Q: The target is L-2-amino-thiazoline-4-carboxylic acid hydrolase from Eubacteriales: MIKNEPKKYVGDYNVDAVRDAYENRGRWYYFLVKEGLEQGLPLEFARDAMHEAGLFLGKSRFNGIDNLKDFADEFMTYGVEKVNEGEVVKLSEEEFEVDLGYCPLVNAWQKLEQDEKFLADICDICMEMDRGIAESLGMSMDLKATIASGCGKCTMCFKK

The starting design is a 63-residue minibinder: QLPTKKIADSILKLLEKIGKQSSISPETFKKIISDVKKMVKVKSPYEVLKFLLRFVANGYKFF

Predicted starting complex, target first:
């Protein structure tokens, strides 16, 4: 059972507005994925796209970062911290772990899709972008838990 | 395999629907449509939809 309710910053004008924009992006993602499936494509076309987007971000936004402290400083944006209710769980030279307490993408998807297994699958594919970012920097990202799979939070662990 | 006319039309119809439901600038949307019209002539549906999905992912995680 998916549990995804915002607990922080509810009623904050800017956070609410960015959450709405994230939901709009979520709807685009969902409909393009569904179109690919309608045309008989394997779902992996979407994973390829997300991976490529992640590689691009690693070479642009995160370019030149070679340690987890600097990575965490850049990764913990307004969006991650406020919109997704992100909290740093662990930060060392070898590991950066962050919990996300709310996902606007899942919120939008739940209004469109009833198949919770499919929601978990497209969430994991969406996070391929973060795996691509990590890869481009010589790191890896392990997705230990997701809201979309019923864990009540997302847990991302970056390792060097 | 290149997309059939039906497949190409389905993709373009989806883009028109999404464009009407977003605040994307008319000029940006026009360029996307133009690029897709060119791509459906020489790229597989896999490549076209991958391109569109990558475009959606690109750049707005952080405002």
């Amino acid at each position: 059972m998916i549990k995804n309710e915002p607990k922080k910053y509810v009623g904050d004008y800017n956070v609410d507005a960015v959450r709405d924009a994230y939901e709009n992006r979520g709807r685009w993602y969902y409909f393009l994925v569904k179109e690919g499936l309608e045309q008989g494509l394997p779902l992996e076309f979407a994973r390829d796209a997300m991976h490529e987007a992640g590689l691009f971000l690693g070479k642009s936004r995160f370019n030149g970062i070679d340690n987890l402290k600097d990575f965490a400083d850049e990764f913990m944006t307004y969006g991650v911290e406020k919109v997704n209710e992100g909290e740093v769980v662990k930060l060392s030279e070898e590991e950066f772990e962050v919990d996300l307490g709310y996902c606007p993408l899942v919120n939008a998807w739940q209004k469109l899709e009833q198949d919770e297994k499919f929601l978990a699958d497209i969430c994991d594919i969406c996070m391929e972008m973060d795996r691509g970012i990590a890869e481009s920097l010589g790191m890896s990202m392990d997705l230990k838990a997701t809201i979309a799979s019923g864990c009540g939070k997302c847990t991302m662990c970056f390792k060097k | 395999q290149l997309p059939t006319k039906k497949i190409a039309d389905s993709i373009l119809k989806l883009l028109e629907k999404i464009g009407k439901q977003s605040s994307i600038s008319p000029e940006t949307f026009k360029k996307i449509i133009s690029d897709v019209k060119k791509m459906v002539k020489v790229k597989s549906p896999y490549e076209v939809l991958k391109f569109l999905l990558r475009f959606v992912a690109n750049g707005y995680k952080f405002f």

How does it sit?

A: All structures and outcomes here are computed, not measured. The binder's first helix lies against target W28, F31, L32, E35 and Q39. Its third helix shares part of that surface and extends across target F45, D48, A49 and E52.

Q: Binder I18, in the first helix, rests on target W28. Is the prediction a gain, a loss or no change from I18A?

A: A loss, so the start remains the baseline, the best design so far. The variant cannot be placed confidently; alanine is probably too small to cover the tryptophan ring.

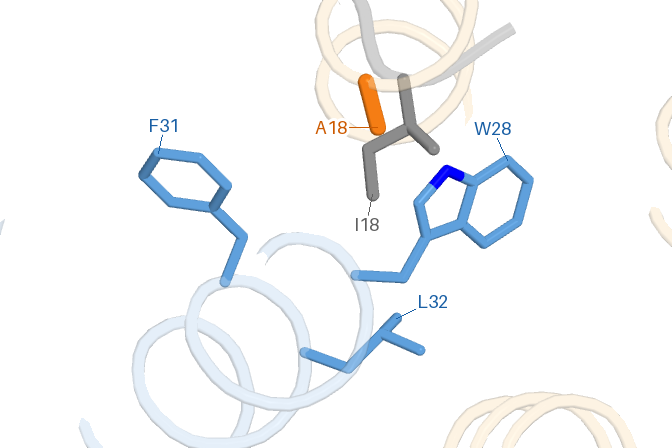
I18A with target W28, F31 and L32, showing the old side chain in gray, the new in orange and target residues in blue. The close-ups each come from a single predicted structure, whose polar contacts are dashed; the description keeps to bonds found in a majority of the models.

Q: Binder I11, in the same helix, grazes target E35 and Q39. If the baseline acquires I11K, which way is binding expected to move?

A: Downward, so I11 stays. No reliable pose emerges, leaving no sign that lysine pairs with the nearby glutamate.

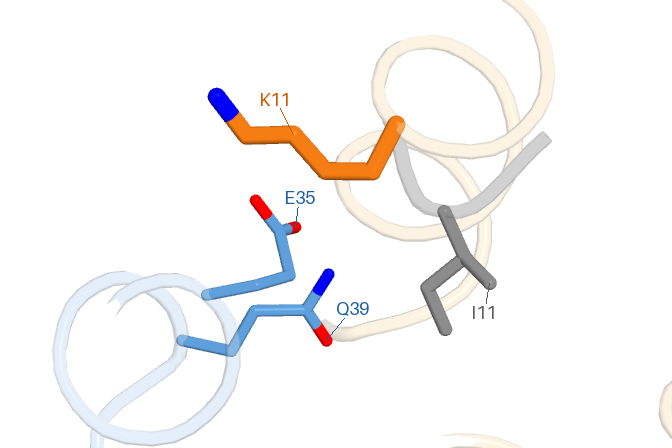
I11K, with the variant laid onto the earlier pose, beside target E35 and Q39.

Q: Binder I32, in the second helix, has no consistent target contact. Is I32L bad news for predicted binding?

A: No, it's very good news, and this becomes the baseline. The new leucine reaches target W28, and the backbone of binder G59 gains a hydrogen bond to target R25, though binder R54 leaves target A53. Branching farther from the backbone may help leucine fit against the ring.

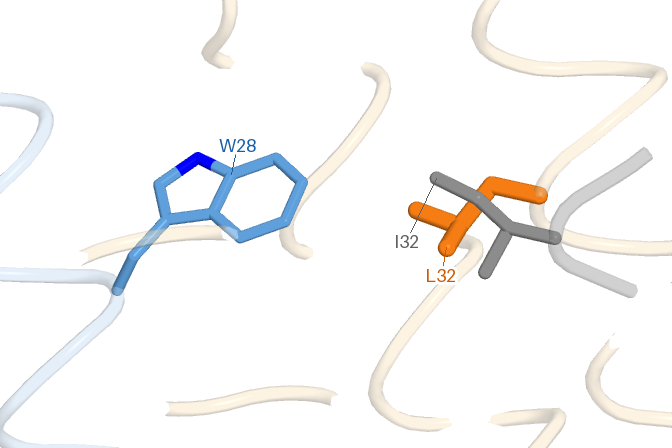
I32L beside target W28.

Q: Binder S10, in the first helix, hydrogen-bonds to target E35. Does S10L sort as a stronger binder, a weaker one or no change?

A: Much weaker, by prediction, and S10 stays. The pose becomes uncertain. Leucine's side chain cannot donate that bond and probably puts greasy bulk against a charge.

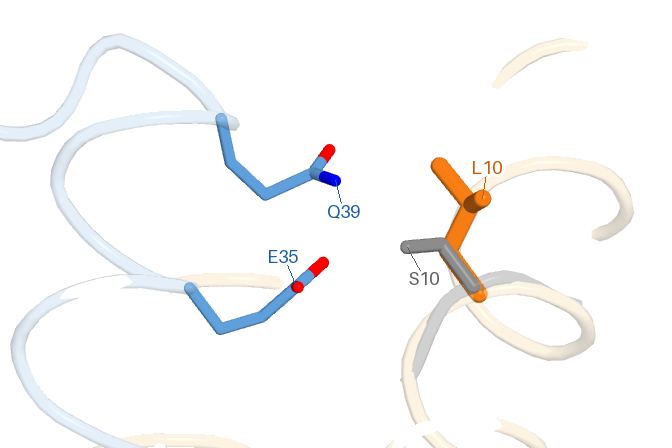
S10L with target E35 and Q39.

Q: Binder F63, at the chain's end, lies against target R61 in this baseline. Gain, loss or no change from F63M?

A: Essentially no predicted change, so it is not kept. Methionine only brushes target A21, and binder G59 loses its bond to target R25. The aromatic ring seems dispensable.

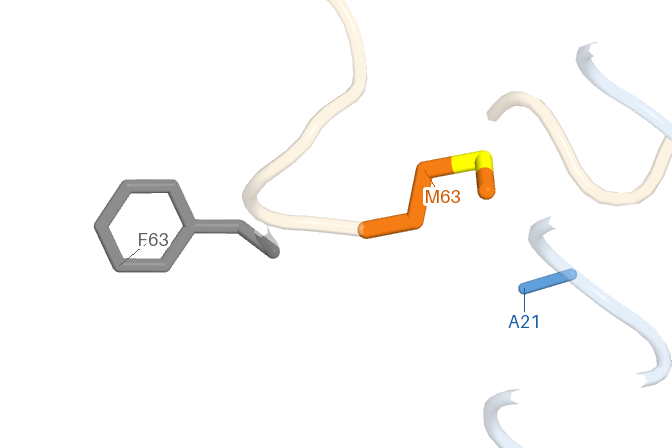
F63M near target A21, with the old binder laid onto the new pose.

Q: Binder Y46, in the third helix, covers target L41 and F45 and hydrogen-bonds to D48. Where would Y46R move binding?

A: Downward, the prediction says, so Y46 stays. Arginine keeps target L41 and forms a salt bridge with D48, but loses F45, while binder K50 and L53 shed some packing. A charge pair apparently cannot replace the ring's fit.

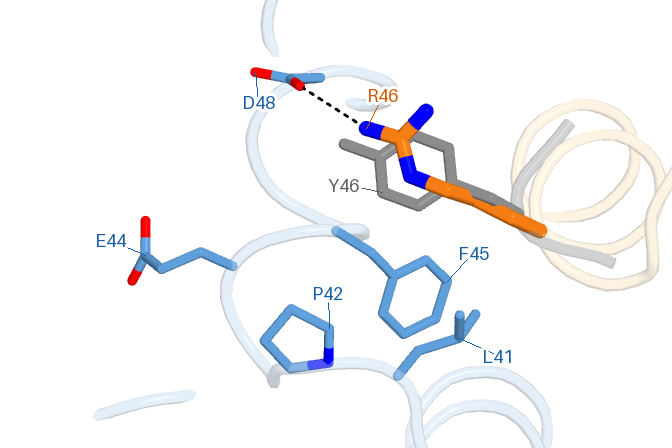
Y46R among target L41, F45 and D48.

Q: Binder L52, also in the third helix, meets target L32. Is L52Q bad news?

A: Yes, very bad for predicted binding, and it is dropped. There is no dependable pose, but a polar amide would likely be costly to bury against leucine.

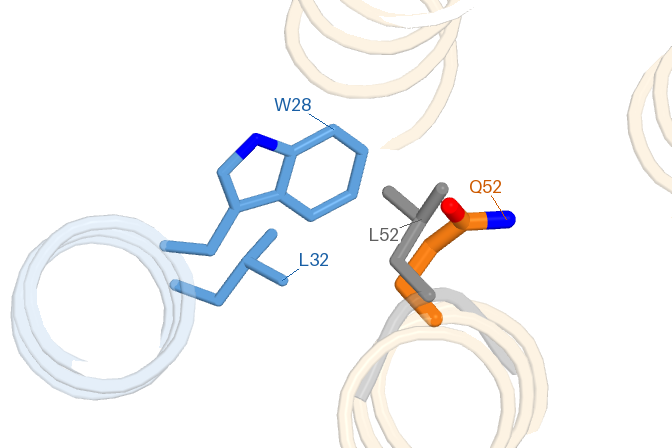
L52Q with target W28 and L32.

Q: Binder Y60, in the tail, touches target L105, C126 and M129. Which bin takes Y60F: stronger, weaker or unchanged?

A: Predicted stronger, and it joins the baseline. Phenylalanine lies against target R25 instead, binder F29 reaches target W28, and binder G59 loses its bond to target R25. Removing the hydroxyl may let the ring settle in a better spot.

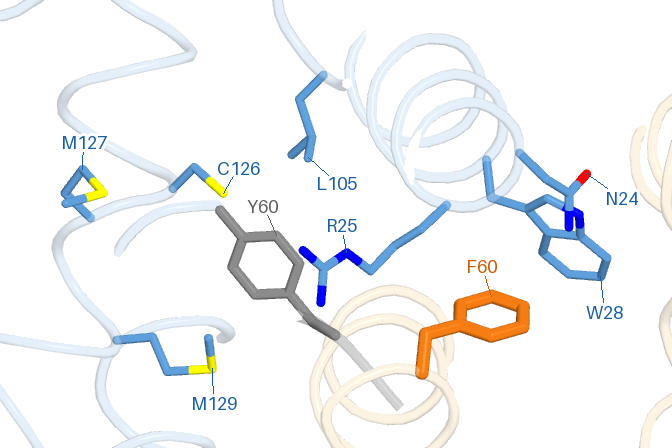
Y60F with target R25, W28, L105, C126 and M129.

Q: Binder I24, in a loop, leans on target W28. Gain, loss or no change from I24V?

A: A predicted loss, so I24 stays. Valine holds no lasting target contact; one carbon smaller, it probably falls short of the ring.

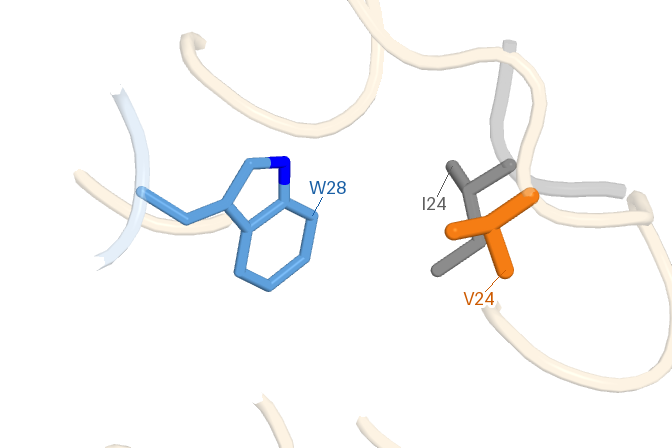
I24V beside target W28.

Q: Binder I11 now only skims target E35. Which direction would binding take with I11M?

A: Sharply downward in the prediction, so I11 stays again. Methionine also skims target E35, and binder L53 loses target V33. These small changes do not explain so large a drop.

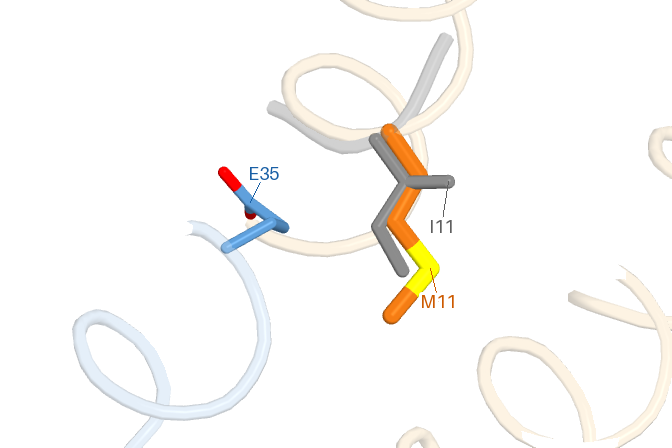
I11M near target E35.

Q: Binder Y46 still holds target L41, F45 and D48. Is Y46R bad news on the baseline that carries F60?

A: Yes, predicted binding falls, and tyrosine stays. Arginine again keeps target L41 and pairs with D48 but misses F45. Binder L49 also leaves target F45, and binder L53 and F63 lose contacts. The repeat suggests that aromatic packing matters here.

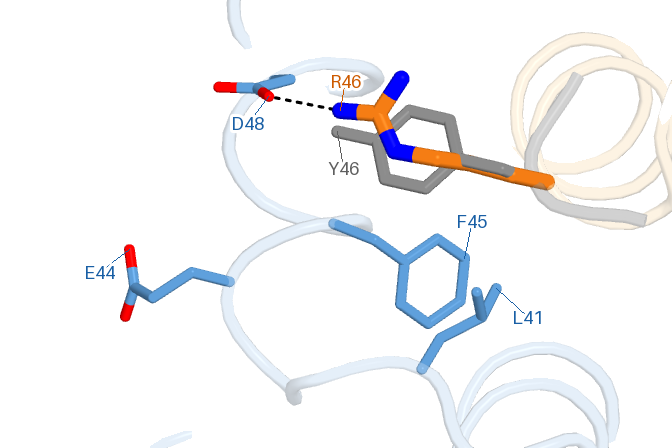
Y46R with target L41, E44, F45 and D48.

Q: Binder I7, in the first helix, sits against target Q39. Is I7Q stronger, weaker or unchanged?

A: Stronger, as computed, and it is carried forward. Glutamine keeps that contact and adds a hydrogen bond with target Q39 involving the backbone. A polar residue plausibly suits this polar partner better.

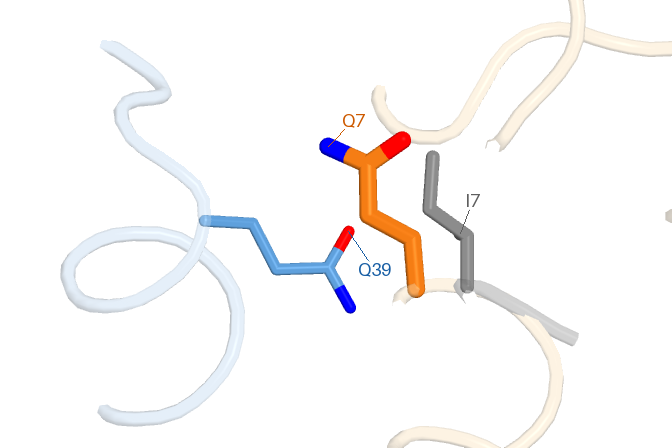
I7Q beside target Q39.

Q: Binder R54, in the third helix, touches target A49 and forms a salt bridge with E52. Gain, loss or no change from R54K?

A: No real change is predicted, so R54 stays. Lysine preserves both the packing and the salt bridge, as might be expected of another long, positive side chain.

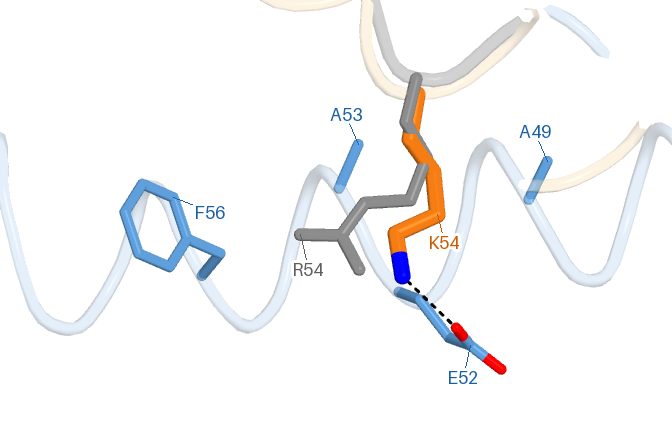
R54K with target A49 and E52.

Q: Binder S22, in a loop, lightly contacts target N24 and W28. If the baseline takes S22M, where does binding go?

A: Probably nowhere; the prediction stays flat and serine remains. Methionine and binder Q21 engage target W28, but binder F29 and L32 let go of it, and binder I18 shifts from target F31 to target L32. The trades may cancel.

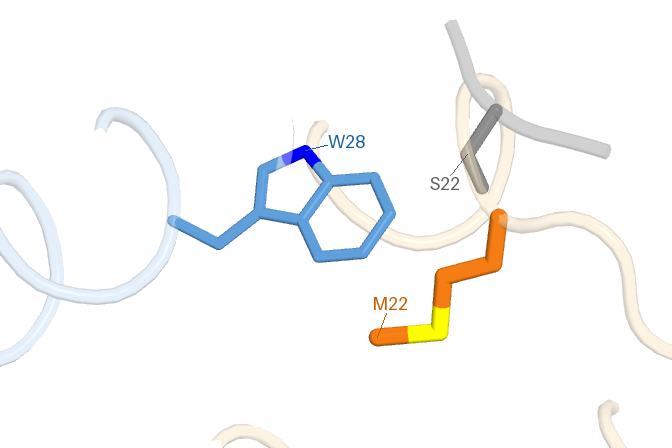
S22M beside target W28, with the old binder laid onto the new pose.

Q: Binder I18 now spans target W28 and F31. Is I18S bad news?

A: Yes, modelled binding weakens, so I18 stays. Serine touches target W28 but not F31, and binder F29 slips off target W28. As with alanine, a small side chain seems unable to fill this aromatic patch.

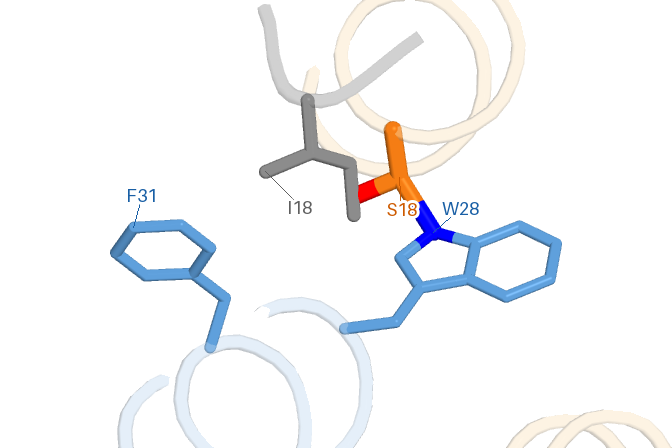
I18S with target W28 and F31.

Q: Binder R54 still meets target A49 and pairs with E52. How does R54H sort: stronger, weaker or unchanged?

A: About unchanged in the prediction, and it is not adopted. Histidine rests against target E52 and A53 without the salt bridge, suggesting that this charge pair is not essential.

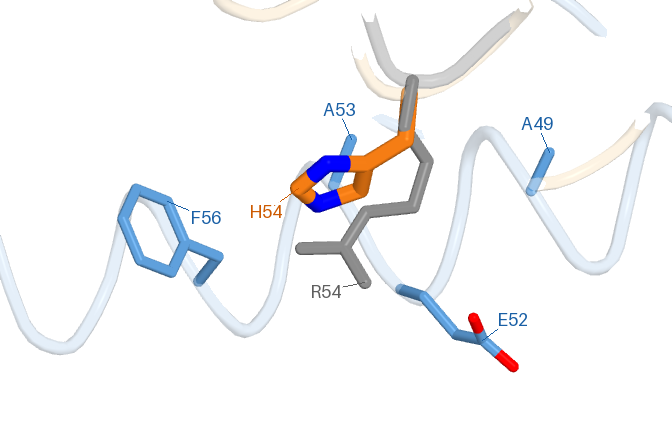
R54H among target A49, E52 and A53.

Q: Binder F63 now lies on target R25. Gain, loss or no change from F63Q?

A: A predicted gain, making a new baseline. Glutamine meets target F56, while binder L15 reaches target W28 and binder K50 reaches target F45. Some packing by binder F29, K50 and L53 is lost. Since methionine makes no difference here, polarity may be what helps, though the scattered shifts leave the cause uncertain.

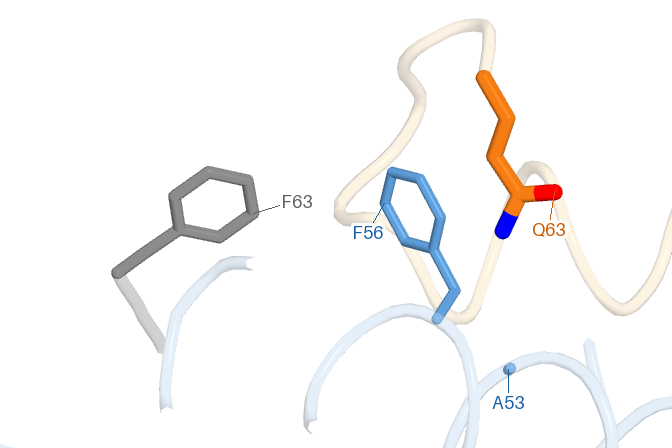
F63Q near target A53 and F56, with the old binder laid onto the new pose.

Q: Binder Q21, ending the first helix, just reaches target N24 and R27. Which way would Q21M move binding?

A: It is expected to stay level, so Q21 remains. Methionine makes only glancing contact with target N24, R27 and F31, and binder L15 leaves target W28. The position is probably too peripheral for this swap to matter.

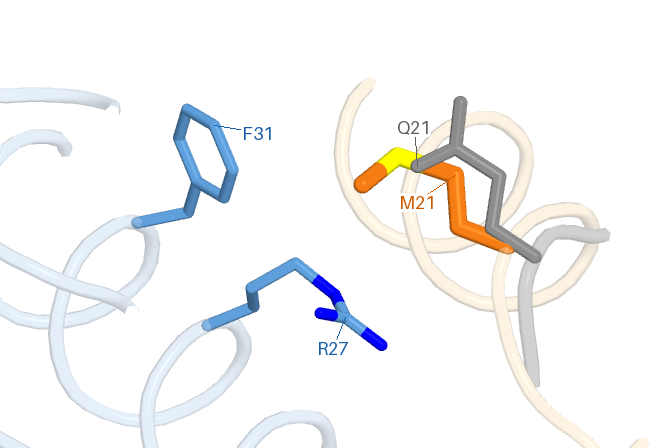
Q21M with target R27 and F31.

Q: Which design ranks best overall?

A: The one carrying I7Q, I32L, Y60F and F63Q. It ranks far above the start in predicted binding, with a confidently modelled interface: QLPTKKQADSILKLLEKIGKQSSISPETFKKLISDVKKMVKVKSPYEVLKFLLRFVANGFKFQ

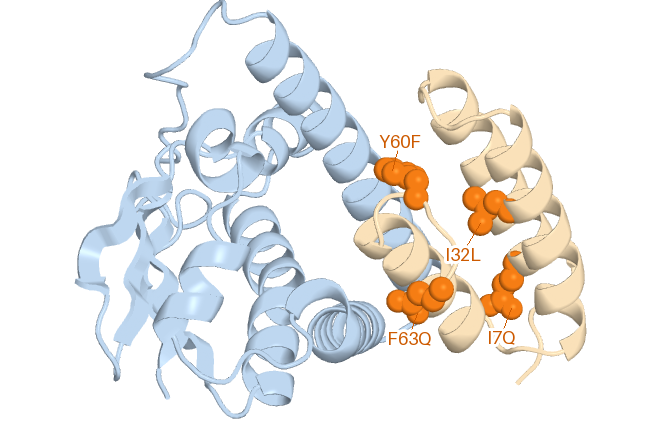
The final complex, with the target pale blue, the binder pale orange and side chains that differ from the start as orange spheres.

Q: What does this target want from a binder?

A: The predictions favor hydrophobic cover over target W28, F31 and L32, supplied by isoleucine at binder positions 18 and 24 and leucine at 32 and 52. Binder L14, L49, L53 and V56 also line the interface, though no swap tests them. Tyrosine is favored at binder 46, combining packing on target F45 with a bond to target D48, and phenylalanine at binder 60.

Polar side chains are favored at binder 7 and 10, facing target Q39 and E35, and at the terminal position 63. Binder 21, 22 and 54 tolerate the swaps tried. The predictions argue against shrinking binder I18 or I24, making L52 polar, putting leucine at 10, trading Y46's ring for a charge, or replacing I11, which matters more than its light contacts suggest.